# Shaping a nanobody against an XRE family antidote protein

The target is an XRE family plasmid maintenance system antidote protein from Zymomonas mobilis.

Target sequence: MAYTLPHPQPVGGFIRRNILERNNLSVTEAAQILGVGRPALSNMLNGNSRLSERMAAAISAVFEISVETLLNIQHLTDLKEAQEITKDLIKSKKVKKFVPHQGHEIAAM

Starting nanobody: QVQLVESGGGLVQPGGSLRLSCAASGFTDPDSTFAWFRQAPGKEREGVSWLYPGIRIITYVDSVKDRFTISRHNANNTVYLQMNMLKPEDTAIYYCAAKPVRRGRPPSDGDYYWGQGTQVTVSS

Backbone model:
């Protein structure tokens, strides 16, 4: 299986490993380089907050990684979570599938 | 073993210049971080300038921006701090610091090695 997942890594872990650790940066040093508050960076790295568009832009401007890559990593986690929620909603039957109205569906347009 | 030896401190009048040197040895990775810190009387030690060779970034605390320049001469493994337009508030003990590259664990502010410091006094 070419796409069997281990759990997608949160974007904070990706940044900690591939930006901070790879470049020998502490959280304090990275915050200074990026021009952001240390608590804000720490919370994002630990998964306590999302990667904002502003912080993604700062990381991209300083390090050679695209904004698209960073936001796509976060998106993969969001997608996985949404897919699990969808499965749970269907399995629990807390919602009903949409059934088009007979005779009112616009199939002849 | 990591060794850092500072030199170049002294007494200078306001508006003057000094060049601090730090002879560093015991590092095997050229991407080790180098920094200058200072501690003024009655104050906590603060970072002044950082050199991140691996990502080719240099940073400064705002109060010294455009007046101080950090550099490294790879041939003799010496880090410099050129200090221009010195002010009385720059009076402090200046420390050379280095954080060796460590693989396989998160970098920490506690990973810095420190020199013994050199006194800079800016006074009329």
């Amino acid at each position: 299986m070419a796409y069997t997942l281990p759990h997608p890594q949160p974007v904070g872990g990706f940044i900690r490993r591939n930006i901070l650790e790879r470049n020998n940066l502490s959280v304090t040093e990275a915050a200074q380089i990026l021009g952001v508050g240390r608590p804000a960076l720490s919370n994002m790295l630990n998964g306590n907050s999302r990667l904002s568009e502003r912080m993604a832009a700062a990381i991209s401007a300083v390090f050679e990684i695209s904004v698209e890559t960073l936001l796509n990593i976060q998106h993969l986690t969001d997608l996985k979570e949404a897919q699990e929620i969808t499965k749970d909603l269907i399995k629990s039957k807390k919602v009903k599938k949409f059934v088009p109205h007979q005779g009112h569906e616009i199939a002849a347009m | 073993q990591v060794q850092l030896v500072e030199s170049g401190g002294g007494l200078v009048q306001p508006g003057g210049s000094l060049r601090l040197s730090c002879a560093a040895s015991g590092f095997t990775d050229p991407d080790s971080t180098f920094a200058w810190f200072r501690q003024a009387p009655g104050k906590e030690r603060e970072g002044v300038s950082w050199l991140y060779p691996g990502i080719r970034i240099i940073t400064y605390v705002d109060s010294v921006k455009d007046r101080f320049t950090i550099s490294r001469h790879n041939a003799n493994n010496t880090v410099y701090l050129q200090m221009n337009m010195l002010k009385p508030e720059d009076t402090a003990i200046y420390y050379c610091a280095a954080k060796p590259v460590r693989r396989g664990r998160p970098p920490s502010d506690g990973d810095y090695y420190w020199g013994q410091g050199t006194q800079v006094t800016v006074s009329s």

The starting design sits over the target's Asn24–Ser26 loop and its flanking helices. From the binder's CDR2, Trp50 rests against target Gln32, while Tyr52 and Ile55 cover a largely hydrophobic patch that includes target Leu25, Ile33 and Phe63. From CDR3, Lys99 forms a salt bridge and Tyr112 a hydrogen bond with target Glu29, and Pro107 lies across target Glu21, Asn24 and Leu25. CDR1 contributes a hydrogen bond from Thr33 to target Asn24.

All structures here are computed, so every effect on binding is a prediction rather than a measurement. Numbering runs sequentially along each chain, without an antibody scheme. Each candidate is made from, and compared with, the best design so far, called the parent.

## CDR3 and CDR1 along the target loop

Problem: What happens when we change the binder's arginine 102 to isoleucine, in CDR3?

Solution: Predicted affinity increases greatly, and this candidate becomes the parent. Arg102 only grazes target Asn24, whereas the backbones of binder Ile102 and Pro100 both hydrogen-bond to it, replacing bonds from binder Thr33 and the Lys99 backbone. The branched side chain may favor a loop shape that presents the backbone well.

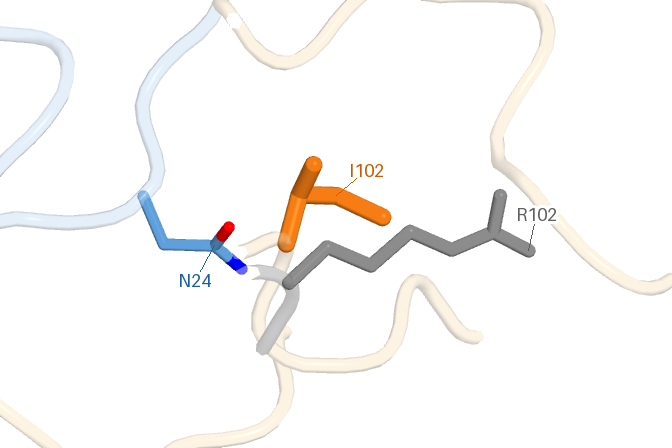
Arginine 102 to isoleucine beside target Asn24, with the old side chain gray, the new one orange and the target's residues blue. The close-ups each come from a single predicted structure, whose polar contacts are dashed; the discussion ignores those that don't recur across predictions.

Problem: How does CDR3 respond to lysine 99 to serine together with serine 108 to valine?

Solution: The candidate ranks far lower, with no reliable placement on the target. In the parent, Lys99 pairs with target Glu29 and bonds to the target's Asn24 backbone, while Ser108 hardly reaches target Ser26. Losing lysine's reach and charge is a plausible cause, though the mutations are not separated.

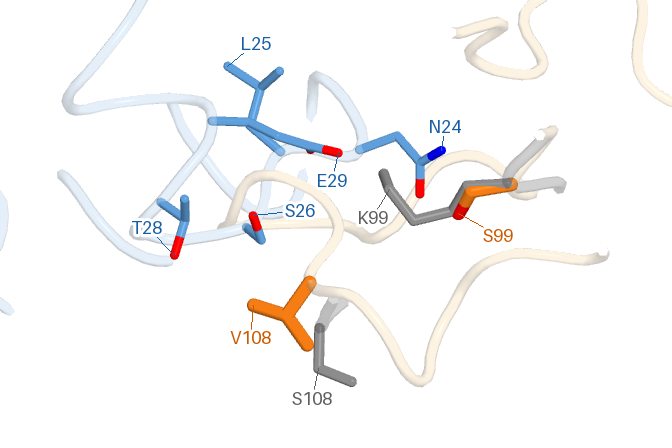
Lysine 99 to serine and serine 108 to valine, overlaid on the parent's pose, with target Asn24, Leu25, Ser26, Thr28 and Glu29.

Problem: Suppose we change threonine 33 to tyrosine in CDR1 and proline 106 to tyrosine in CDR3. What follows?

Solution: The pair is expected to hurt badly. The parent's Thr33 skims target Asn24 and Glu29, and its Pro106 leans on target Glu21. Two aromatic rings may crowd these sites, but the new arrangement is too uncertain to tell.

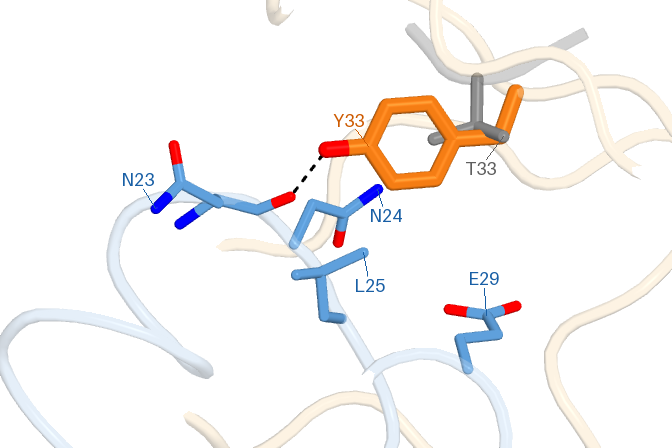
Threonine 33 to tyrosine, with target Asn23, Asn24, Leu25 and Glu29.

## CDR2 and CDR3 around the target's Glu29 helix

Problem: What about isoleucine 57 to valine in CDR2, with tyrosine 112 to phenylalanine in CDR3?

Solution: This candidate comes out far behind in the prediction. Binder Val57 still touches target Ile33, and binder Phe112 still lies against target Glu29, but without a hydroxyl it cannot hydrogen-bond there. Binder Ile55 also loses target Leu25. The missing bond is a reasonable suspect, although either mutation could contribute.

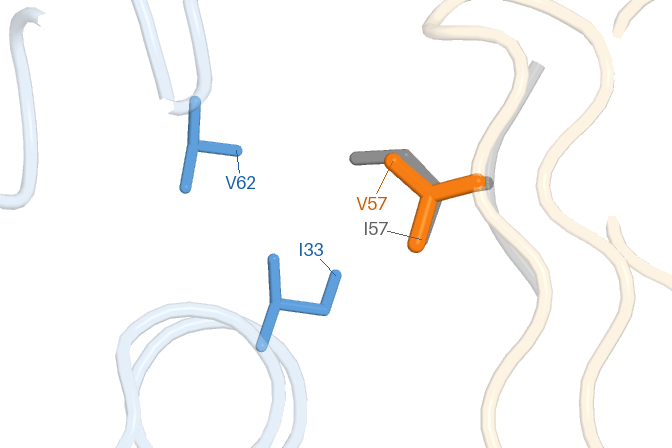
Isoleucine 57 to valine, with target Ile33 and Val62.

Problem: Where do isoleucine 55 to leucine in CDR2 and aspartate 109 to glutamine in CDR3 take us?

Solution: Predicted affinity decreases sharply. Binder Leu55 keeps target Asn23 and Leu25 and adds Phe63. Binder Gln109 removes a negative charge near target Glu29 and retains the hydrogen bond to target Ser26, but loses the one to Thr28. These mixed changes do not readily explain so large a drop.

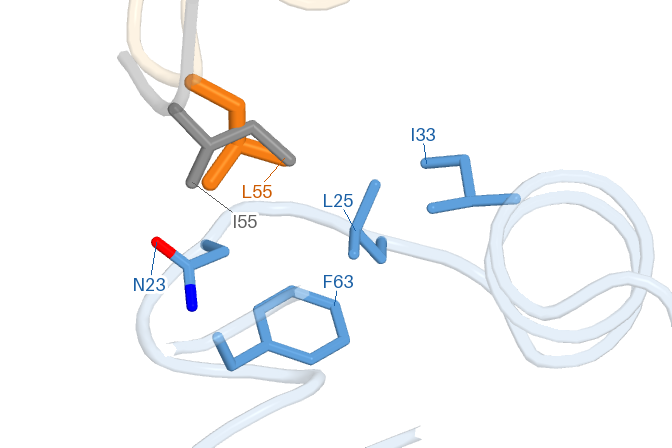
Isoleucine 55 to leucine, with target Asn23, Leu25, Ile33 and Phe63.

## The middle of CDR3

Problem: Back in CDR3, what does isoleucine 102 to phenylalanine do?

Solution: It ranks far lower. Binder Phe102 only brushes target Asn24, and the backbone bonds from binder positions 100 and 102 both disappear. Since neither arginine nor phenylalanine supports them, isoleucine's shape probably matters more than hydrophobicity alone.

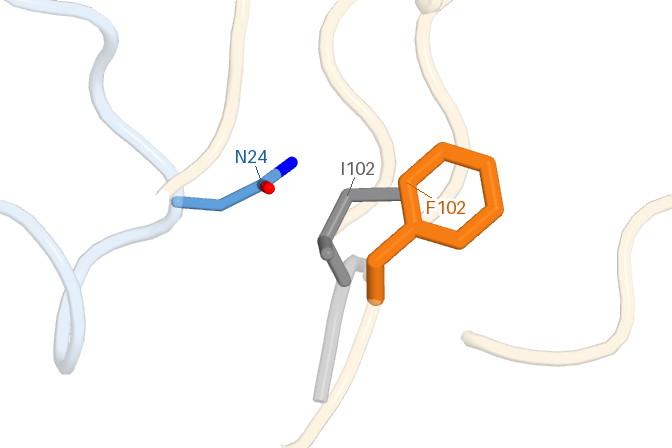
Isoleucine 102 to phenylalanine beside target Asn24.

Problem: And further along CDR3, proline 107 to tyrosine?

Solution: This mutation is expected to hurt greatly, and no dependable complex emerges. The parent's Pro107 nestles against target Glu21, Asn24 and Leu25. Tyrosine adds bulk and releases proline's backbone constraint, either of which could disturb that fit.

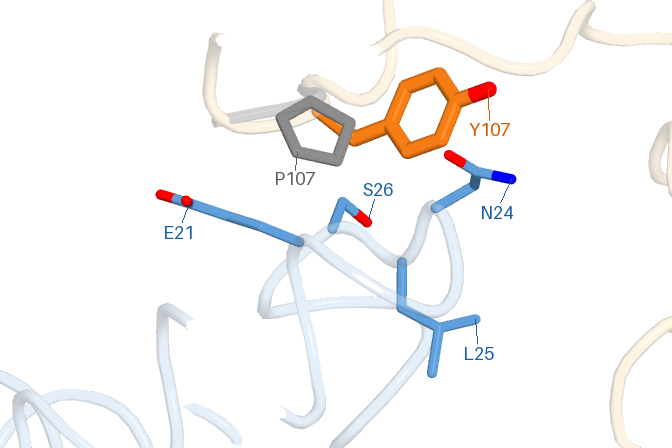
Proline 107 to tyrosine, with target Glu21, Asn24, Leu25 and Ser26.

## The aromatic rings beside target Glu29

Problem: How does tyrosine 52 to phenylalanine fare in CDR2?

Solution: The candidate ranks higher and becomes the parent. Either ring lies against target Leu25, Glu29 and Ile33, so the contacts leave the gain unexplained. Perhaps this mostly nonpolar patch offers little compensation for taking a hydroxyl out of water.

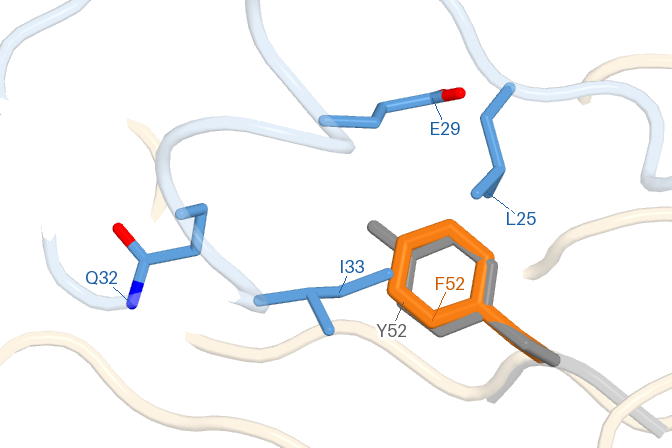
Tyrosine 52 to phenylalanine, with target Leu25, Glu29, Gln32 and Ile33.

Problem: What would you expect from tyrosine 112 to threonine in CDR3?

Solution: Predicted affinity falls steeply, and the binder's position becomes uncertain. The parent's Tyr112 gives target Glu29 both a surface to rest on and a hydrogen bond. Threonine also carries a hydroxyl, but is probably too short to deliver it.

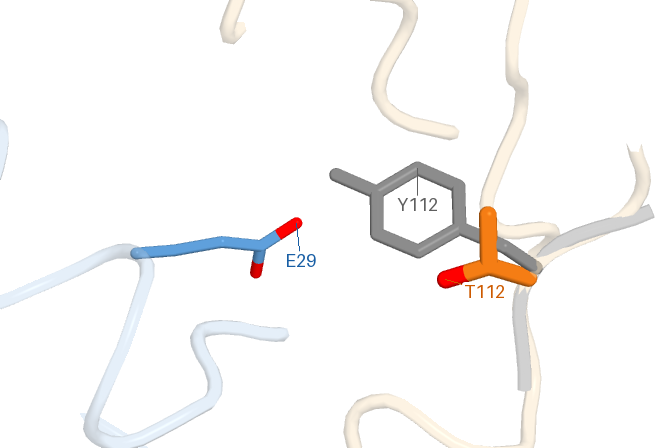
Tyrosine 112 to threonine beside target Glu29.

## Around the target's Glu21 helix and adjoining loop

Problem: Take proline 106 to valine and serine 108 to threonine, both in CDR3. Which way does the prediction move?

Solution: The pair comes out ahead, and both mutations pass into the parent. Where Pro106 reaches only target Glu21, Val106 also meets target Arg16 and Leu20, and the binder's Arg105 backbone gains a bond to that glutamate. Binder Thr108, like the serine, scarcely meets target Ser26. Meanwhile binder Pro107 loses target Glu21, and binder Thr59 loses its hydrogen bond and packing with target Gln32. Broader coverage of the helix may explain the gain, but valine is not tested alone.

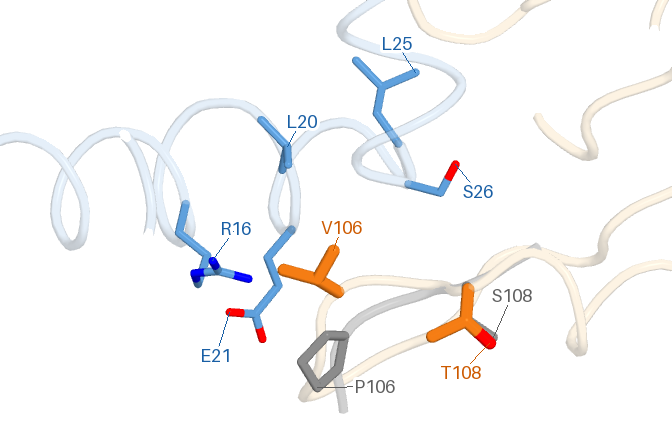
Proline 106 to valine and serine 108 to threonine, with target Arg16, Leu20, Glu21, Leu25 and Ser26.

Problem: In CDR1, what comes of threonine 33 to arginine?

Solution: It ranks far lower. Unlike the marginal threonine, Arg33 presses against target Asn24 and bonds to the target backbone at Asn23 and Asn24. Binder Thr59 also regains target Gln32. However, binder Pro100 loses its backbone bond to target Asn24, suggesting that a large residue here competes with CDR3.

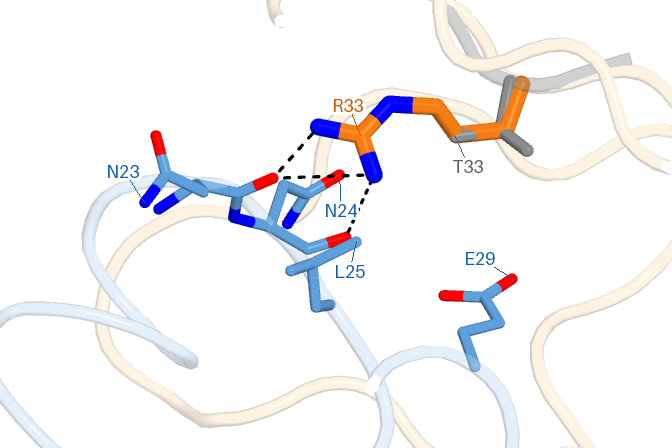
Threonine 33 to arginine, with target Asn23, Asn24, Leu25 and Glu29.

Problem: How does proline 107 to leucine, in CDR3, compare with the parent?

Solution: It finishes far behind in the prediction. Leu107 keeps target Asn24 but loses Leu25, and binder Arg105 gives up its bond to target Glu21, although binder Thr59 recovers target Gln32. Together with the tyrosine result, this suggests that proline's compact ring organizes the loop.

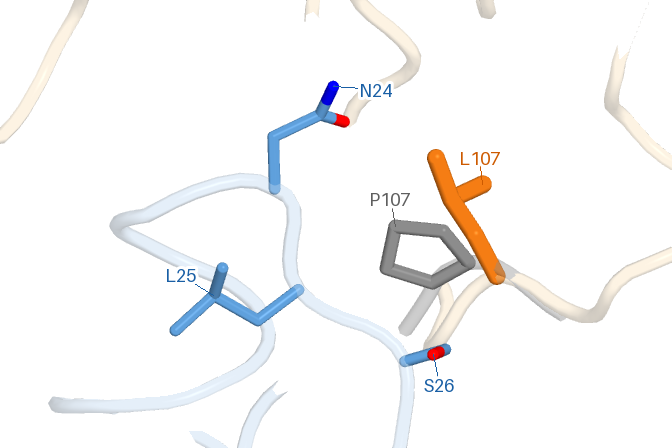
Proline 107 to leucine, with target Asn24, Leu25 and Ser26.

Problem: What about another CDR3 mutation, proline 100 to threonine?

Solution: Predicted affinity is essentially unchanged, and the parent stays. Both residues bond to target Asn24 through the backbone, which may explain the tolerance. Binder Tyr112 loses its packing against target Glu29 without evident cost.

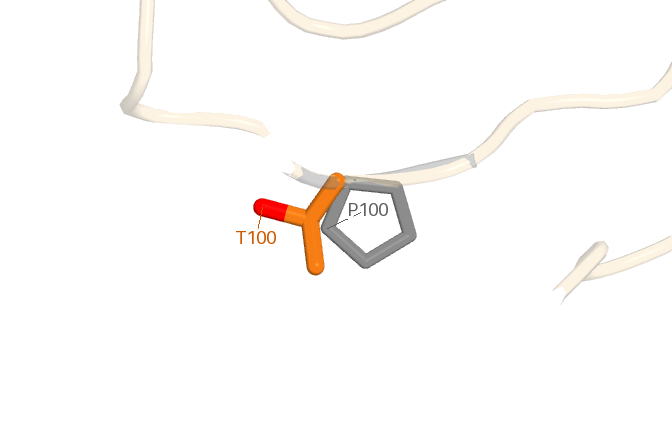
Proline 100 to threonine, with no target residue near enough to draw.

## Across the target from Asn24 to Gln32

Problem: What follows from phenylalanine 52 to lysine plus threonine 59 to histidine in CDR2?

Solution: The candidate ranks lower. Lys52 keeps target Leu25 but leaves Glu29 and Ile33, bonding instead to the target backbone at Asn23 and Asn24. Binder His59 sits more closely against target Gln32, while binder Trp50 trades packing there for a hydrogen bond and contact with target Glu29 and Ile33. Binder Ile55 loses target Leu25, and framework Tyr60 loses its backbone bond to target Gln32. Poorer coverage of the hydrophobic patch may outweigh the additions, though neither mutation is isolated.

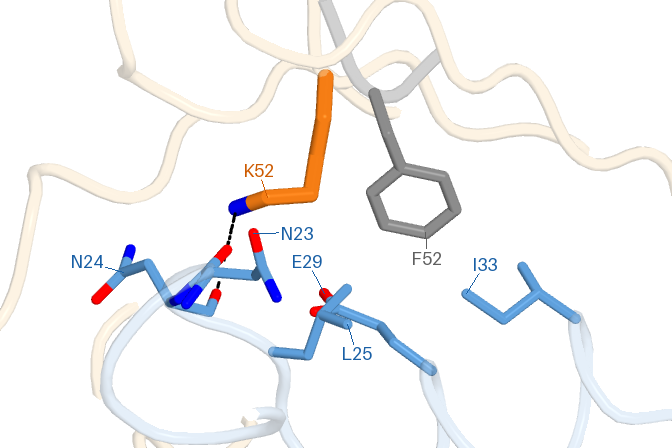
Phenylalanine 52 to lysine, with target Asn23, Asn24, Leu25, Glu29 and Ile33.

Problem: Consider tryptophan 50 to histidine in CDR2 and lysine 99 to histidine in CDR3. What is their effect?

Solution: Together they are expected to hurt. The smaller His50 makes only glancing contact with target Gln32 and Glu29. His99 touches target Asn24 without lysine's bond to its backbone, and replaces the salt bridge to target Glu29 with a hydrogen bond. Binder Val106 and Pro107 gain target Ser26, but the binder loses Tyr60's bond and Tyr112's packing. Reduced ring size and lost charge could both matter.

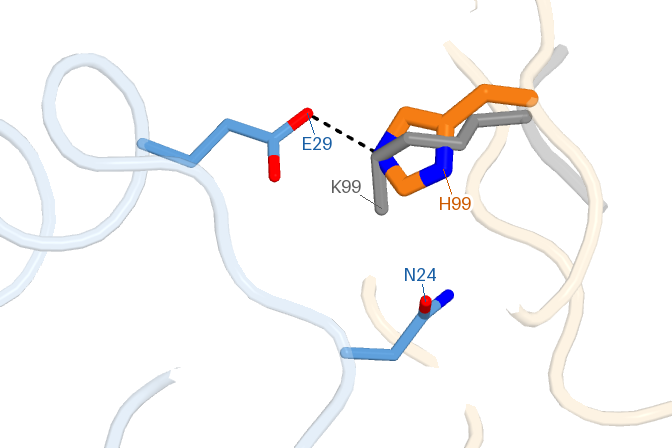
Lysine 99 to histidine, with target Asn24 and Glu29.

Problem: Where does aspartate 31 to glutamate, in CDR1, leave us?

Solution: It ranks about level with the parent, which is retained. Either residue only skirts target Asn24, so extra length with the same charge probably has little to act on.

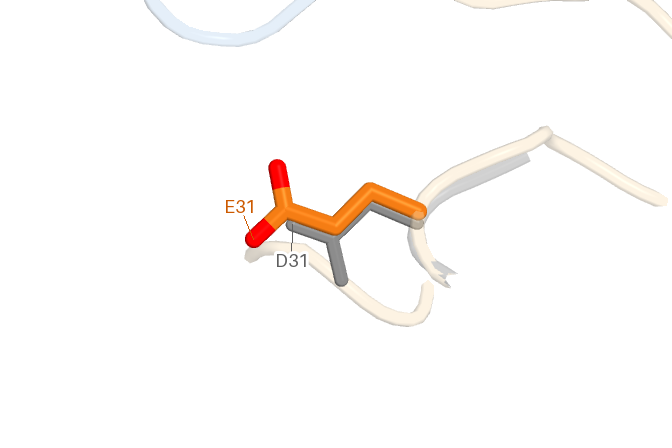
Aspartate 31 to glutamate, with no target residue near enough to draw.

## The whole interface

The best design carries arginine 102 to isoleucine, tyrosine 52 to phenylalanine, proline 106 to valine and serine 108 to threonine. It ranks far above the start, and its interface is predicted with confidence.

Final sequence: QVQLVESGGGLVQPGGSLRLSCAASGFTDPDSTFAWFRQAPGKEREGVSWLFPGIRIITYVDSVKDRFTISRHNANNTVYLQMNMLKPEDTAIYYCAAKPVIRGRVPTDGDYYWGQGTQVTVSS

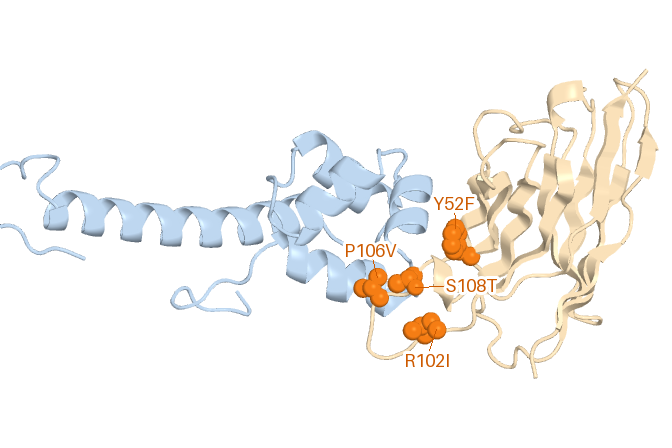
The final complex, with the target pale blue, the binder pale orange and side chains that differ from the start as orange spheres.

The predictions favor a binder that meets target Glu29 with a long positive side chain, Lys99, and a ring-borne hydroxyl, Tyr112. Over target Leu25 and Ile33 they favor nonpolar cover from binder Phe52, Ile55 and Ile57, with Trp50 alongside at target Gln32. Target Asn24 is best served by the CDR3 backbone, apparently positioned by branched Ile102 and rigid Pro107. Binder Val106, introduced with Thr108, extends the interface to target Arg16 and Leu20.

They disfavor bulky replacements at binder positions 33, 102 and 107, and a short side chain at 112. On the less direct evidence of paired mutations, they also favor keeping the binder's Lys99 charge, Tyr112 hydroxyl, Ile55 and Asp109. Added contacts appear to be a poor trade when they cost CDR3 the bond from its Pro100 backbone to target Asn24.